Scientist: The target is the colanic acid biosynthesis acetyltransferase WcaF from Myxococcia.

Target sequence: MKKVDLSKFDNSWYEVGSIIRRVLWYISNFIFFKTLIPYPYKLKVFILRFFGAKVGKNVVIKPDVNIKFPWFLEIGDNVWIGENAWIDNLTWVKIGNNVCISQGAYICTGNHNYKKESFDLIVKPVIIEDGVWIGAKSVVCPGIRMKNHSILTVCSILNTDAEEYTIYRGNPAQPIRKRIIED

Starting minibinder: SAIAELLSKDPPKDLLLLLGWVAVMVLSALIARAGDPDADEVPSEEEVEFAKRIVREYRKQLRKDAGFDNDEGDIEDFDWVDEIFREARRRQ

The two are predicted to dock like this:
Amino acid sequence: MKKVDLSKFDNSWYEVGSIIRRVLWYISNFIFFKTLIPYPYKLKVFILRFFGAKVGKNVVIKPDVNIKFPWFLEIGDNVWIGENAWIDNLTWVKIGNNVCISQGAYICTGNHNYKKESFDLIVKPVIIEDGVWIGAKSVVCPGIRMKNHSILTVCSILNTDAEEYTIYRGNPAQPIRKRIIED
Amino acid sequence: SAIAELLSKDPPKDLLLLLGWVAVMVLSALIARAGDPDADEVPSEEEVEFAKRIVREYRKQLRKDAGFDNDEGDIEDFDWVDEIFREARRRQ
């Protein structure tokens, strides 16, 4: 029976930007994002844009947020990113308008091919459409699209696309009812 | 070695990135000083404008590298930064 051999791992094909850009972002992420210091939100957005992120208006980024690569990040208008959220975007994460990412949520884009001896890196984008709410301490798995106004409830793990106006709960998350907005 | 490899990979682009980043760090520090009620002095307009100019030049280069042929779509022109320093100057 074949065995995993991590010494055979090779991600040289995986291009993420120059070494200096990555180092400067690592430092900036540490100083301004992965900190409890409540820097002005407009400063955080400015820094993200400097590093190549596309970020709309009225974006709130709370303290202790970790962002992997801003040049793989798009954020629309009126977005809230809660404390301790982790946007682990080894590839594209695209966030629409009026999205709420609650405290401690984890957006994951990376995986490994468990069927390969070399444990090859797999990266798959995540798309969060307008009006989505990602609940506290929940996980969005690689390659997932959350369609508009879907909800992932607290502590849930989503490994399938989420349908419009549908609430998902559990691990693995399952649809439990439709979202109805009553105003 | 590592330095020689870095320089050969497109040194003007890496240098502009480093300069732009230093300008961002300086601008961020100036903003922090302006917001500190215990700070003895507010950064001068010349300091702020110099930092903004460097960041603006790096932003132009980034857009060119991405294939954009103009400044369309760049929505930040530092109005919020200017207001922070205007407020700080009023307090003196």

All the structures and binding outcomes here are computed predictions rather than measurements.

The first step gives the binder tyrosine in place of Trp21 and leucine in place of Tyr58. Is that a gain or a loss for binding?

Colleague: A predicted loss. Trp21, on the binder's second helix, lies against the target's Leu24, Ile27, Phe50 and Phe51 and hydrogen-bonds to its Ser28. Tyr58, on the third helix, also meets target Phe50. Smaller side chains may cover this greasy patch less well, but the variant cannot be placed reliably, and neither swap can be singled out.

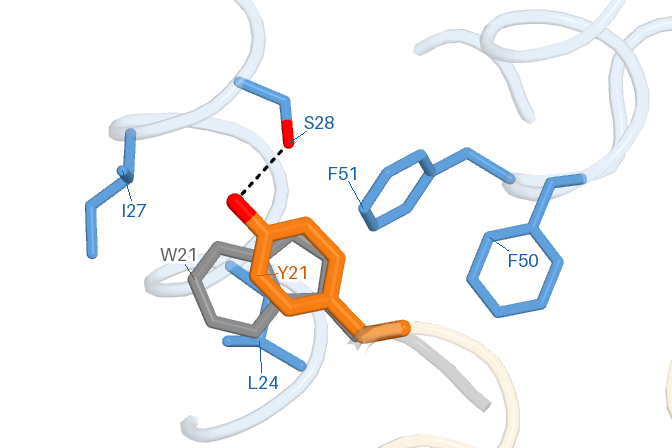
Tyrosine in place of Trp21, with the old side chain gray, the new one orange, and target Leu24, Ile27, Ser28, Phe50 and Phe51 blue. Here and below, any dashes link polar atoms that lie close in one sampled model; the text counts only contacts that most of the models share.

Scientist: Tell me if isoleucine in place of both Trp21 and Ser28 on the binder compromises binding.

Colleague: Yes, severely, by prediction. Binder Ser28 normally rests against target Phe32 and Leu43, and isoleucine at 21 lacks tryptophan's broad ring and hydrogen-bond donor. Either change could matter, and there is no dependable arrangement to inspect.

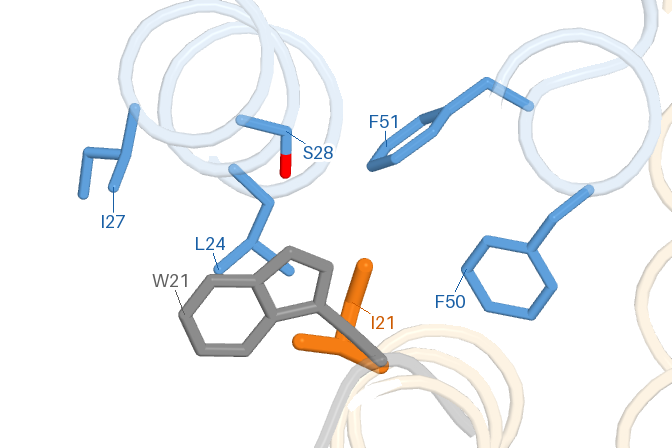
Isoleucine in place of Trp21, with target Leu24, Ile27, Ser28, Phe50 and Phe51.

Scientist: If aspartate in place of Phe78 were the only difference, would binding remain the same?

Colleague: No, it is expected to decrease. Phe78, on the binder's fourth helix, touches target Phe46. The variant's placement is uncertain, but a carboxylate is probably a poor partner for that ring. The starting sequence remains the working design.

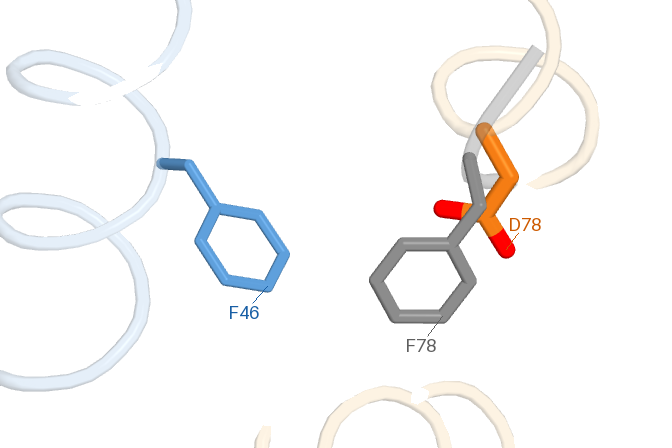
Aspartate in place of Phe78, with target Phe46.

Scientist: Is phenylalanine in place of Asp77 a gain or a loss?

Colleague: A large predicted gain. The aspartate, also on the fourth helix, has no lasting target contact, whereas the ring settles against target Lys42, Leu43 and Phe46, probably burying more nonpolar surface. Binder Val24 and Phe78 lose touch with Phe46, but Leu62 reaches target Phe50, Trp80 reaches target Pro40, and Glu72 forms a salt bridge with target Lys57. This becomes the working design.

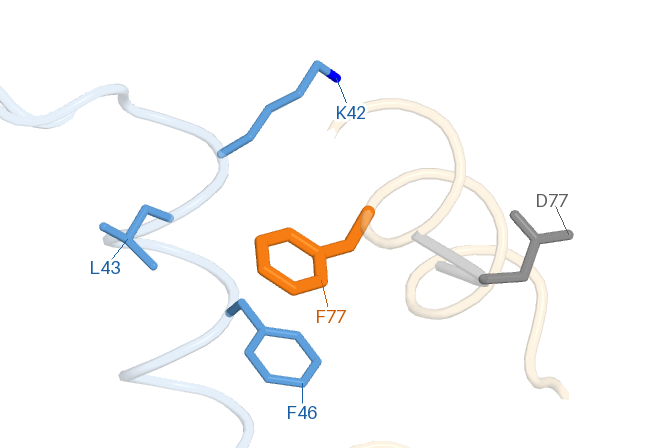
Phenylalanine in place of Asp77, with target Lys42, Leu43 and Phe46 and the old binder overlaid on the new pose.

Scientist: Do leucine in place of Val24 and glutamine in place of Gly35 compromise binding?

Colleague: They don't; they strengthen it in the model. Both sit on the second helix. Valine reaches target Phe50, while the longer leucine spans Phe46 too. Gln35 grazes target Pro40, where glycine had no steady partner. Binder Phe78 regains Phe46, and binder Ser28 loses target Leu43. Fuller packing may explain the gain, but the swaps share the credit, and both carry forward.

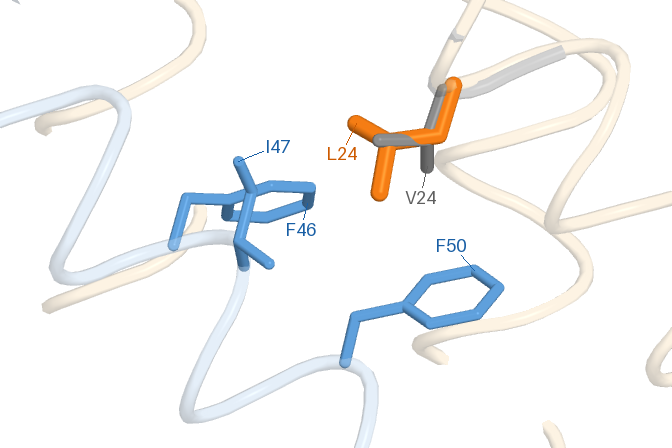
Leucine in place of Val24, with target Phe46, Ile47 and Phe50.

Scientist: With leucine in place of Phe77 and tyrosine in place of Trp80, would binding stay the same?

Colleague: No, predicted binding falls sharply. The binder shifts, and both positions leave target Lys42 and Leu43. Leu77 moves onto target Phe46, Arg49 and Phe50, and Tyr80 onto Val45, Phe46 and Arg49. Binder Asp14 and Leu17 also lose contacts. The larger pair may hold the binder in register, and it stays.

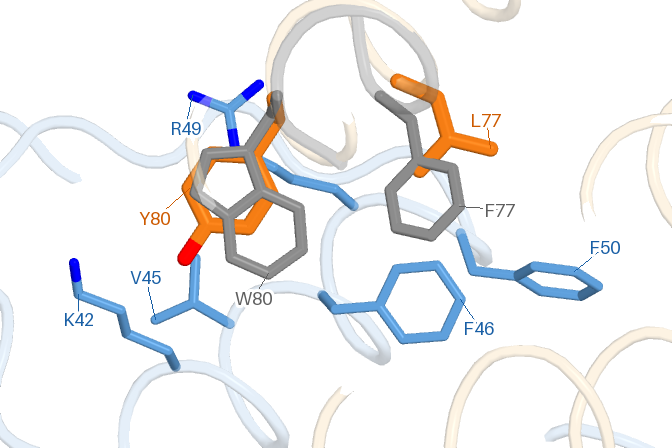
Tyrosine in place of Trp80 and leucine in place of Phe77, with target Lys42, Val45, Phe46, Arg49 and Phe50 and the old binder overlaid on the new pose.

Scientist: Are phenylalanine in place of Gly20 and tyrosine in place of Phe77 a gain or a loss?

Colleague: A large computed loss. Phe20, on the second helix, presses on target Phe50, which glycine only skims, and Tyr77 keeps the same partners as Phe77. The contacts don't explain the drop, though crowding at 20 or a buried hydroxyl at 77 might.

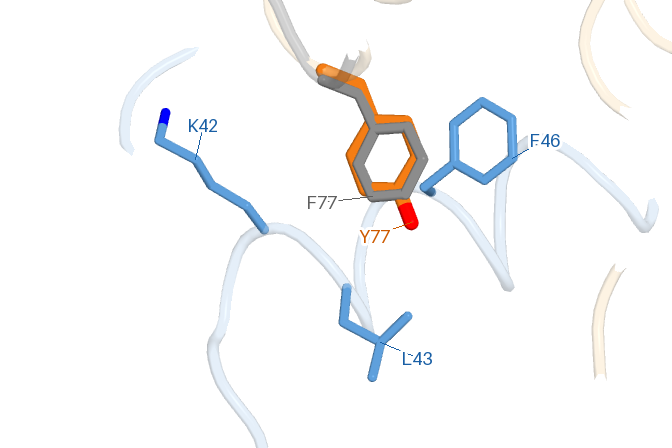
Tyrosine in place of Phe77, with target Lys42, Leu43 and Phe46.

Scientist: Tell me if valine in place of Phe68 and glutamine in place of Glu76 compromise binding.

Colleague: No, predicted binding is intact. Position 68, in a binder loop, gives up its contact with target Lys54, which suggests that contact matters little. Position 76, on the fourth helix, brushes target Lys57 either way. Neither swap is kept.

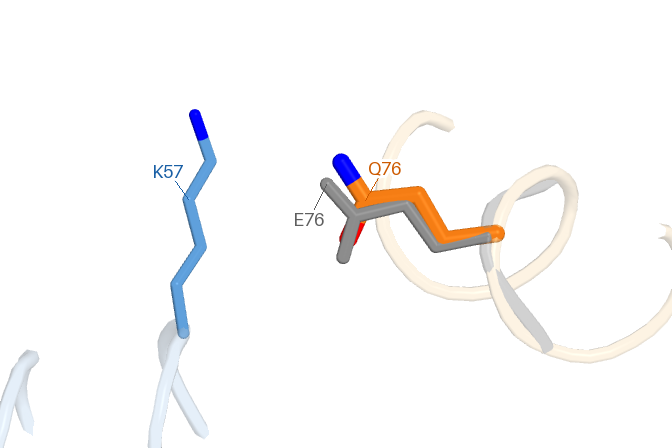
Glutamine in place of Glu76, with target Lys57.

Scientist: Would binding remain the same with arginine in place of Leu62 and tryptophan in place of Phe68?

Colleague: Yes, about the same in the model. Leu62, on the third helix, lightly touches target Arg49, Phe50 and Gly52, while arginine sits near the like charge of target Arg21. Trp68 only skims target Ala53 and Lys54. Binder Arg59 gains target Phe50, perhaps offsetting any repulsion. The working design is unchanged.

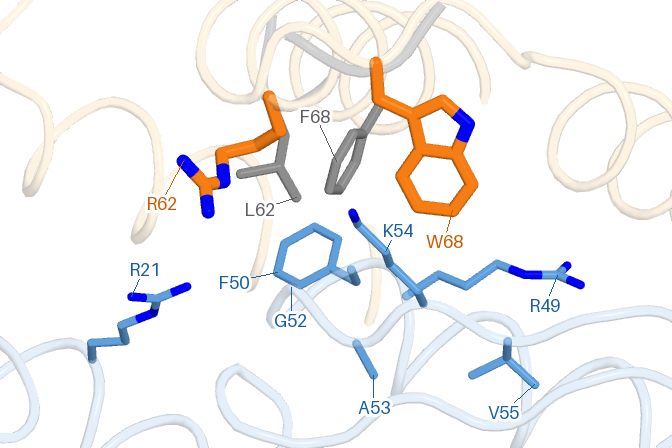
Arginine in place of Leu62 and tryptophan in place of Phe68, with target residues including Arg21, Arg49, Phe50 and Lys54.

Scientist: This step puts leucine in place of the binder's Val55 and tyrosine in place of Trp80. Gain or loss?

Colleague: Seemingly neither; the prediction is a wash. Leu55, on the third helix, keeps target Phe46 and adds Phe50, whose backbone now hydrogen-bonds to binder Tyr58. Tyr80 holds target Pro40 and Lys42 but loses Leu43. These effects may cancel, and neither swap carries forward.

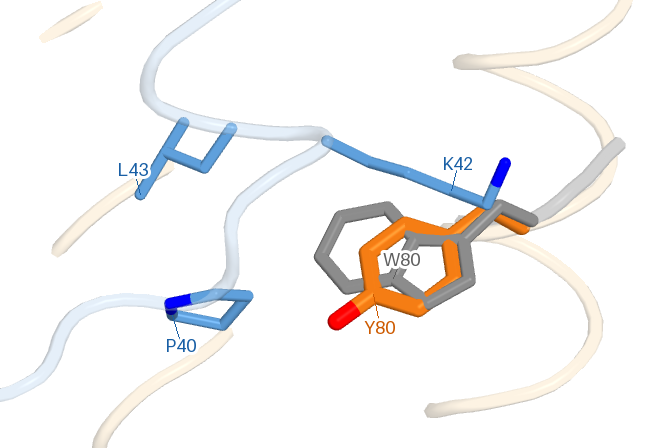
Tyrosine in place of Trp80, with target Pro40, Lys42 and Leu43.

Scientist: Do leucine in place of Phe68 and isoleucine in place of Phe77 compromise binding?

Colleague: Yes, the predicted damage is heavy, and no trustworthy pose emerges. Since position 68 tolerates other swaps, I suspect that branched isoleucine cannot match the flat ring against target Lys42, Leu43 and Phe46, though this step doesn't isolate it.

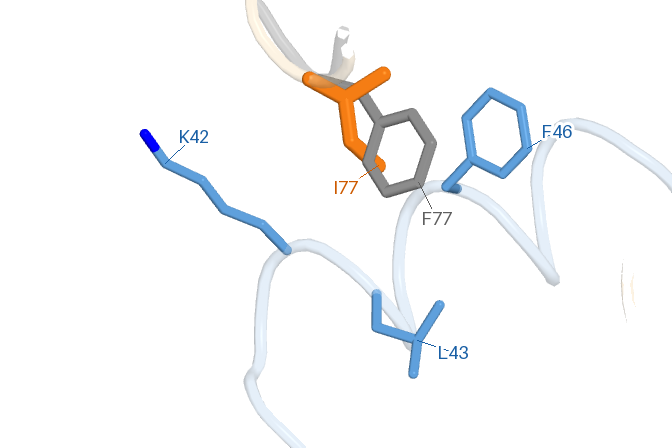
Isoleucine in place of Phe77, with target Lys42, Leu43 and Phe46.

Scientist: If leucine in place of Trp21 were the only difference from the working design, would binding hold steady?

Colleague: No, it is expected to drop steeply. Leucine keeps the target's Leu24 and Phe51 but loses its Ile27, its Phe50 and the hydrogen bond to its Ser28. New contacts elsewhere don't compensate. Being hydrophobic is apparently not enough here without tryptophan's reach or its ring NH.

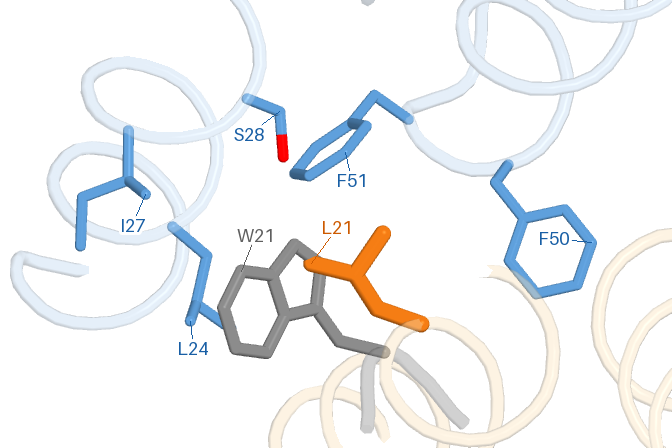
Leucine in place of Trp21, with target Leu24, Ile27, Ser28, Phe50 and Phe51.

Scientist: Are alanine in place of Gly20 and asparagine in place of the binder's Leu24 a gain or a loss?

Colleague: A large modelled loss. Ala20 sits more firmly on target Phe50, but Asn24 keeps only Phe50, giving up Phe46, and binder Glu72 loses its salt bridge. A polar amide probably suits these rings poorly, although the added methyl at 20 could also contribute.

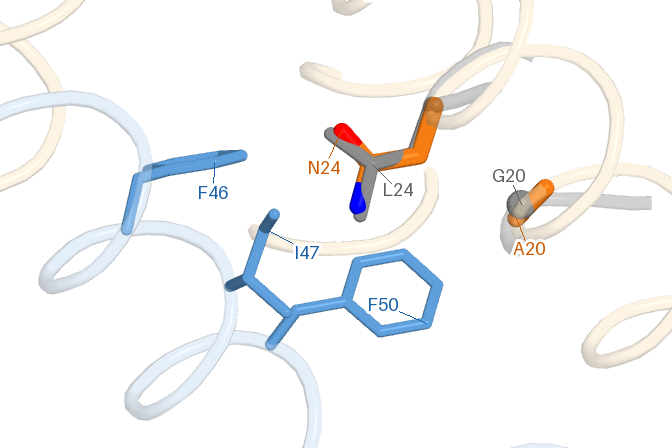
Asparagine in place of binder Leu24 and alanine in place of Gly20, with target Phe46, Ile47 and Phe50.

Scientist: Tell me if phenylalanine in place of Asp14 and valine in place of Leu17 compromise binding.

Colleague: Yes, greatly, according to the prediction. Both lie on the second helix, and position 14 meets target Ile20 either way. Leu17 spans the target's Ile20, Arg21, Leu24 and Phe50, while the shorter valine reaches only Ile20. Binder Trp21 also loses Phe50. Lost reach is a plausible cause, but the swaps aren't separated.

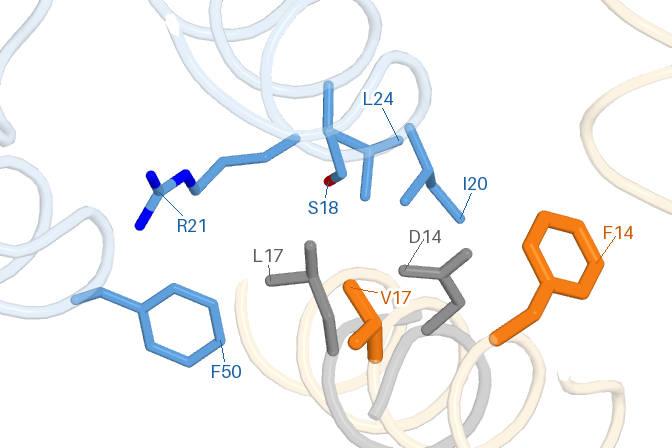
Valine in place of Leu17 and phenylalanine in place of Asp14, with target Ser18, Ile20, Arg21, Leu24 and Phe50.

Scientist: With only methionine in place of Leu17, would binding remain the same?

Colleague: Yes, predicted binding is about equal. Methionine keeps target Arg21 and trades leucine's other partners for target Phe51. A long, flexible hydrophobic chain seems an adequate substitute, but the working design keeps leucine.

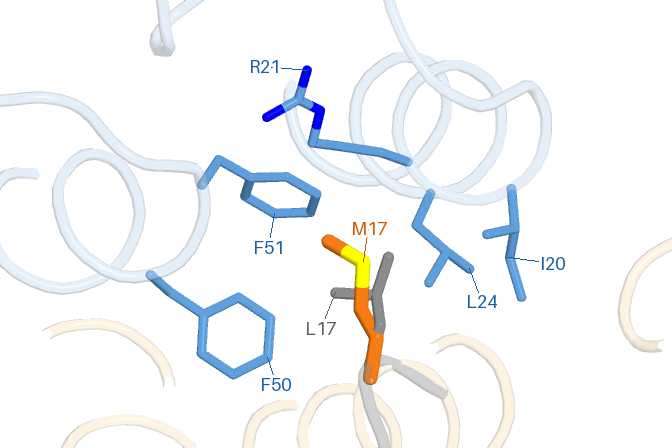
Methionine in place of Leu17, with target Ile20, Arg21, Leu24, Phe50 and Phe51.

Scientist: Are methionine in place of Arg59 and aspartate in place of Phe68 a gain or a loss?

Colleague: A predicted gain. Arg59, on the third helix, lies against target Phe46 and Arg49 and hydrogen-bonds to the latter's backbone. Methionine gives up that bond, keeps both neighbors and adds target Phe50. Asp68 leaves target Lys54, and binder Glu72 loses its salt bridge. Better packing and less positive charge beside Arg49 may outweigh those losses, though neither swap appears alone. Both join the working design.

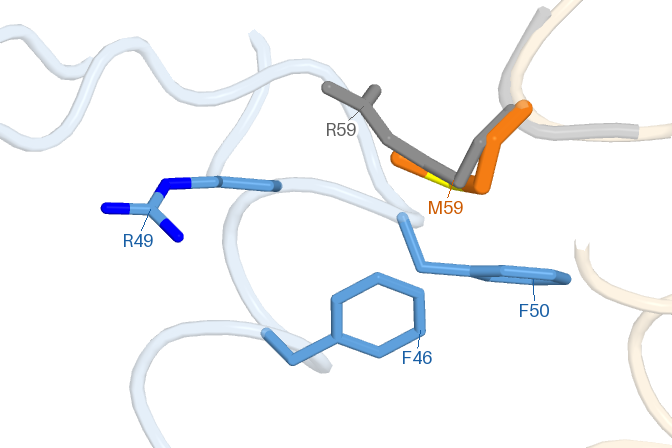
Methionine in place of Arg59, with target Phe46, Arg49 and Phe50.

Scientist: Does arginine in place of Phe77 compromise binding?

Colleague: Yes, computed binding is far weaker. Arginine finds no stable partner where the ring met target Lys42, Leu43 and Phe46, and binder Trp80 loses target Pro40. A positive charge probably fits badly on a nonpolar patch beside a lysine. Phe77 stays.

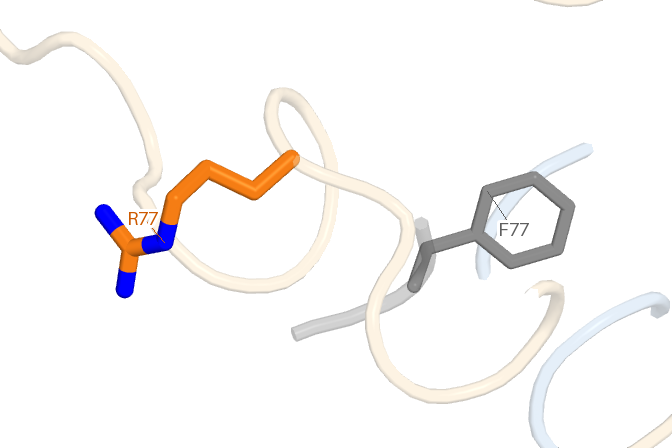
Arginine in place of Phe77, with the old binder overlaid on the new pose and no target residue near enough to draw.

Scientist: Which design is best overall?

Colleague: The one combining Leu24, Gln35, Met59, Asp68 and Phe77. It is predicted to bind far better than the start, with a confidently modelled interface.

Its sequence: SAIAELLSKDPPKDLLLLLGWVALMVLSALIARAQDPDADEVPSEEEVEFAKRIVREYMKQLRKDAGDDNDEGDIEFFDWVDEIFREARRRQ

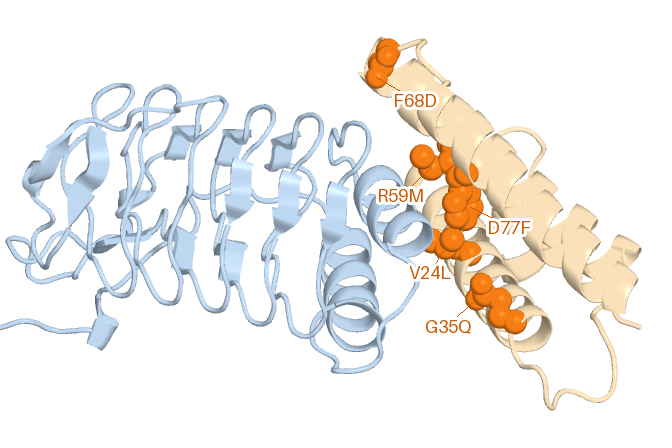
The whole final complex, with the target pale blue, the binder pale orange and side chains that differ from the start as orange spheres.

Scientist: What does this target want from a binder?

Colleague: The predictions favor hydrophobic cover over its helices, centered on target Phe46 and Phe50. The clearest binder anchors are tryptophan at 21, with its broad ring and hydrogen bond, and phenylalanine at 77, against target Lys42, Leu43 and Phe46. Around them, the predictions favor leucine or methionine at 17 and phenylalanine at 78. Paired swaps also suggest leucine at 24, methionine at 59 and an aromatic ring at 80, while loop position 68 seems permissive.

They argue against shrinking Trp21, putting aspartate at 78 or placing a charge at 77. Every other replacement of Phe77 also fares badly, as do valine at 17, asparagine at 24 and enlarging Gly20, but each comes with another swap, so those warnings are less certain.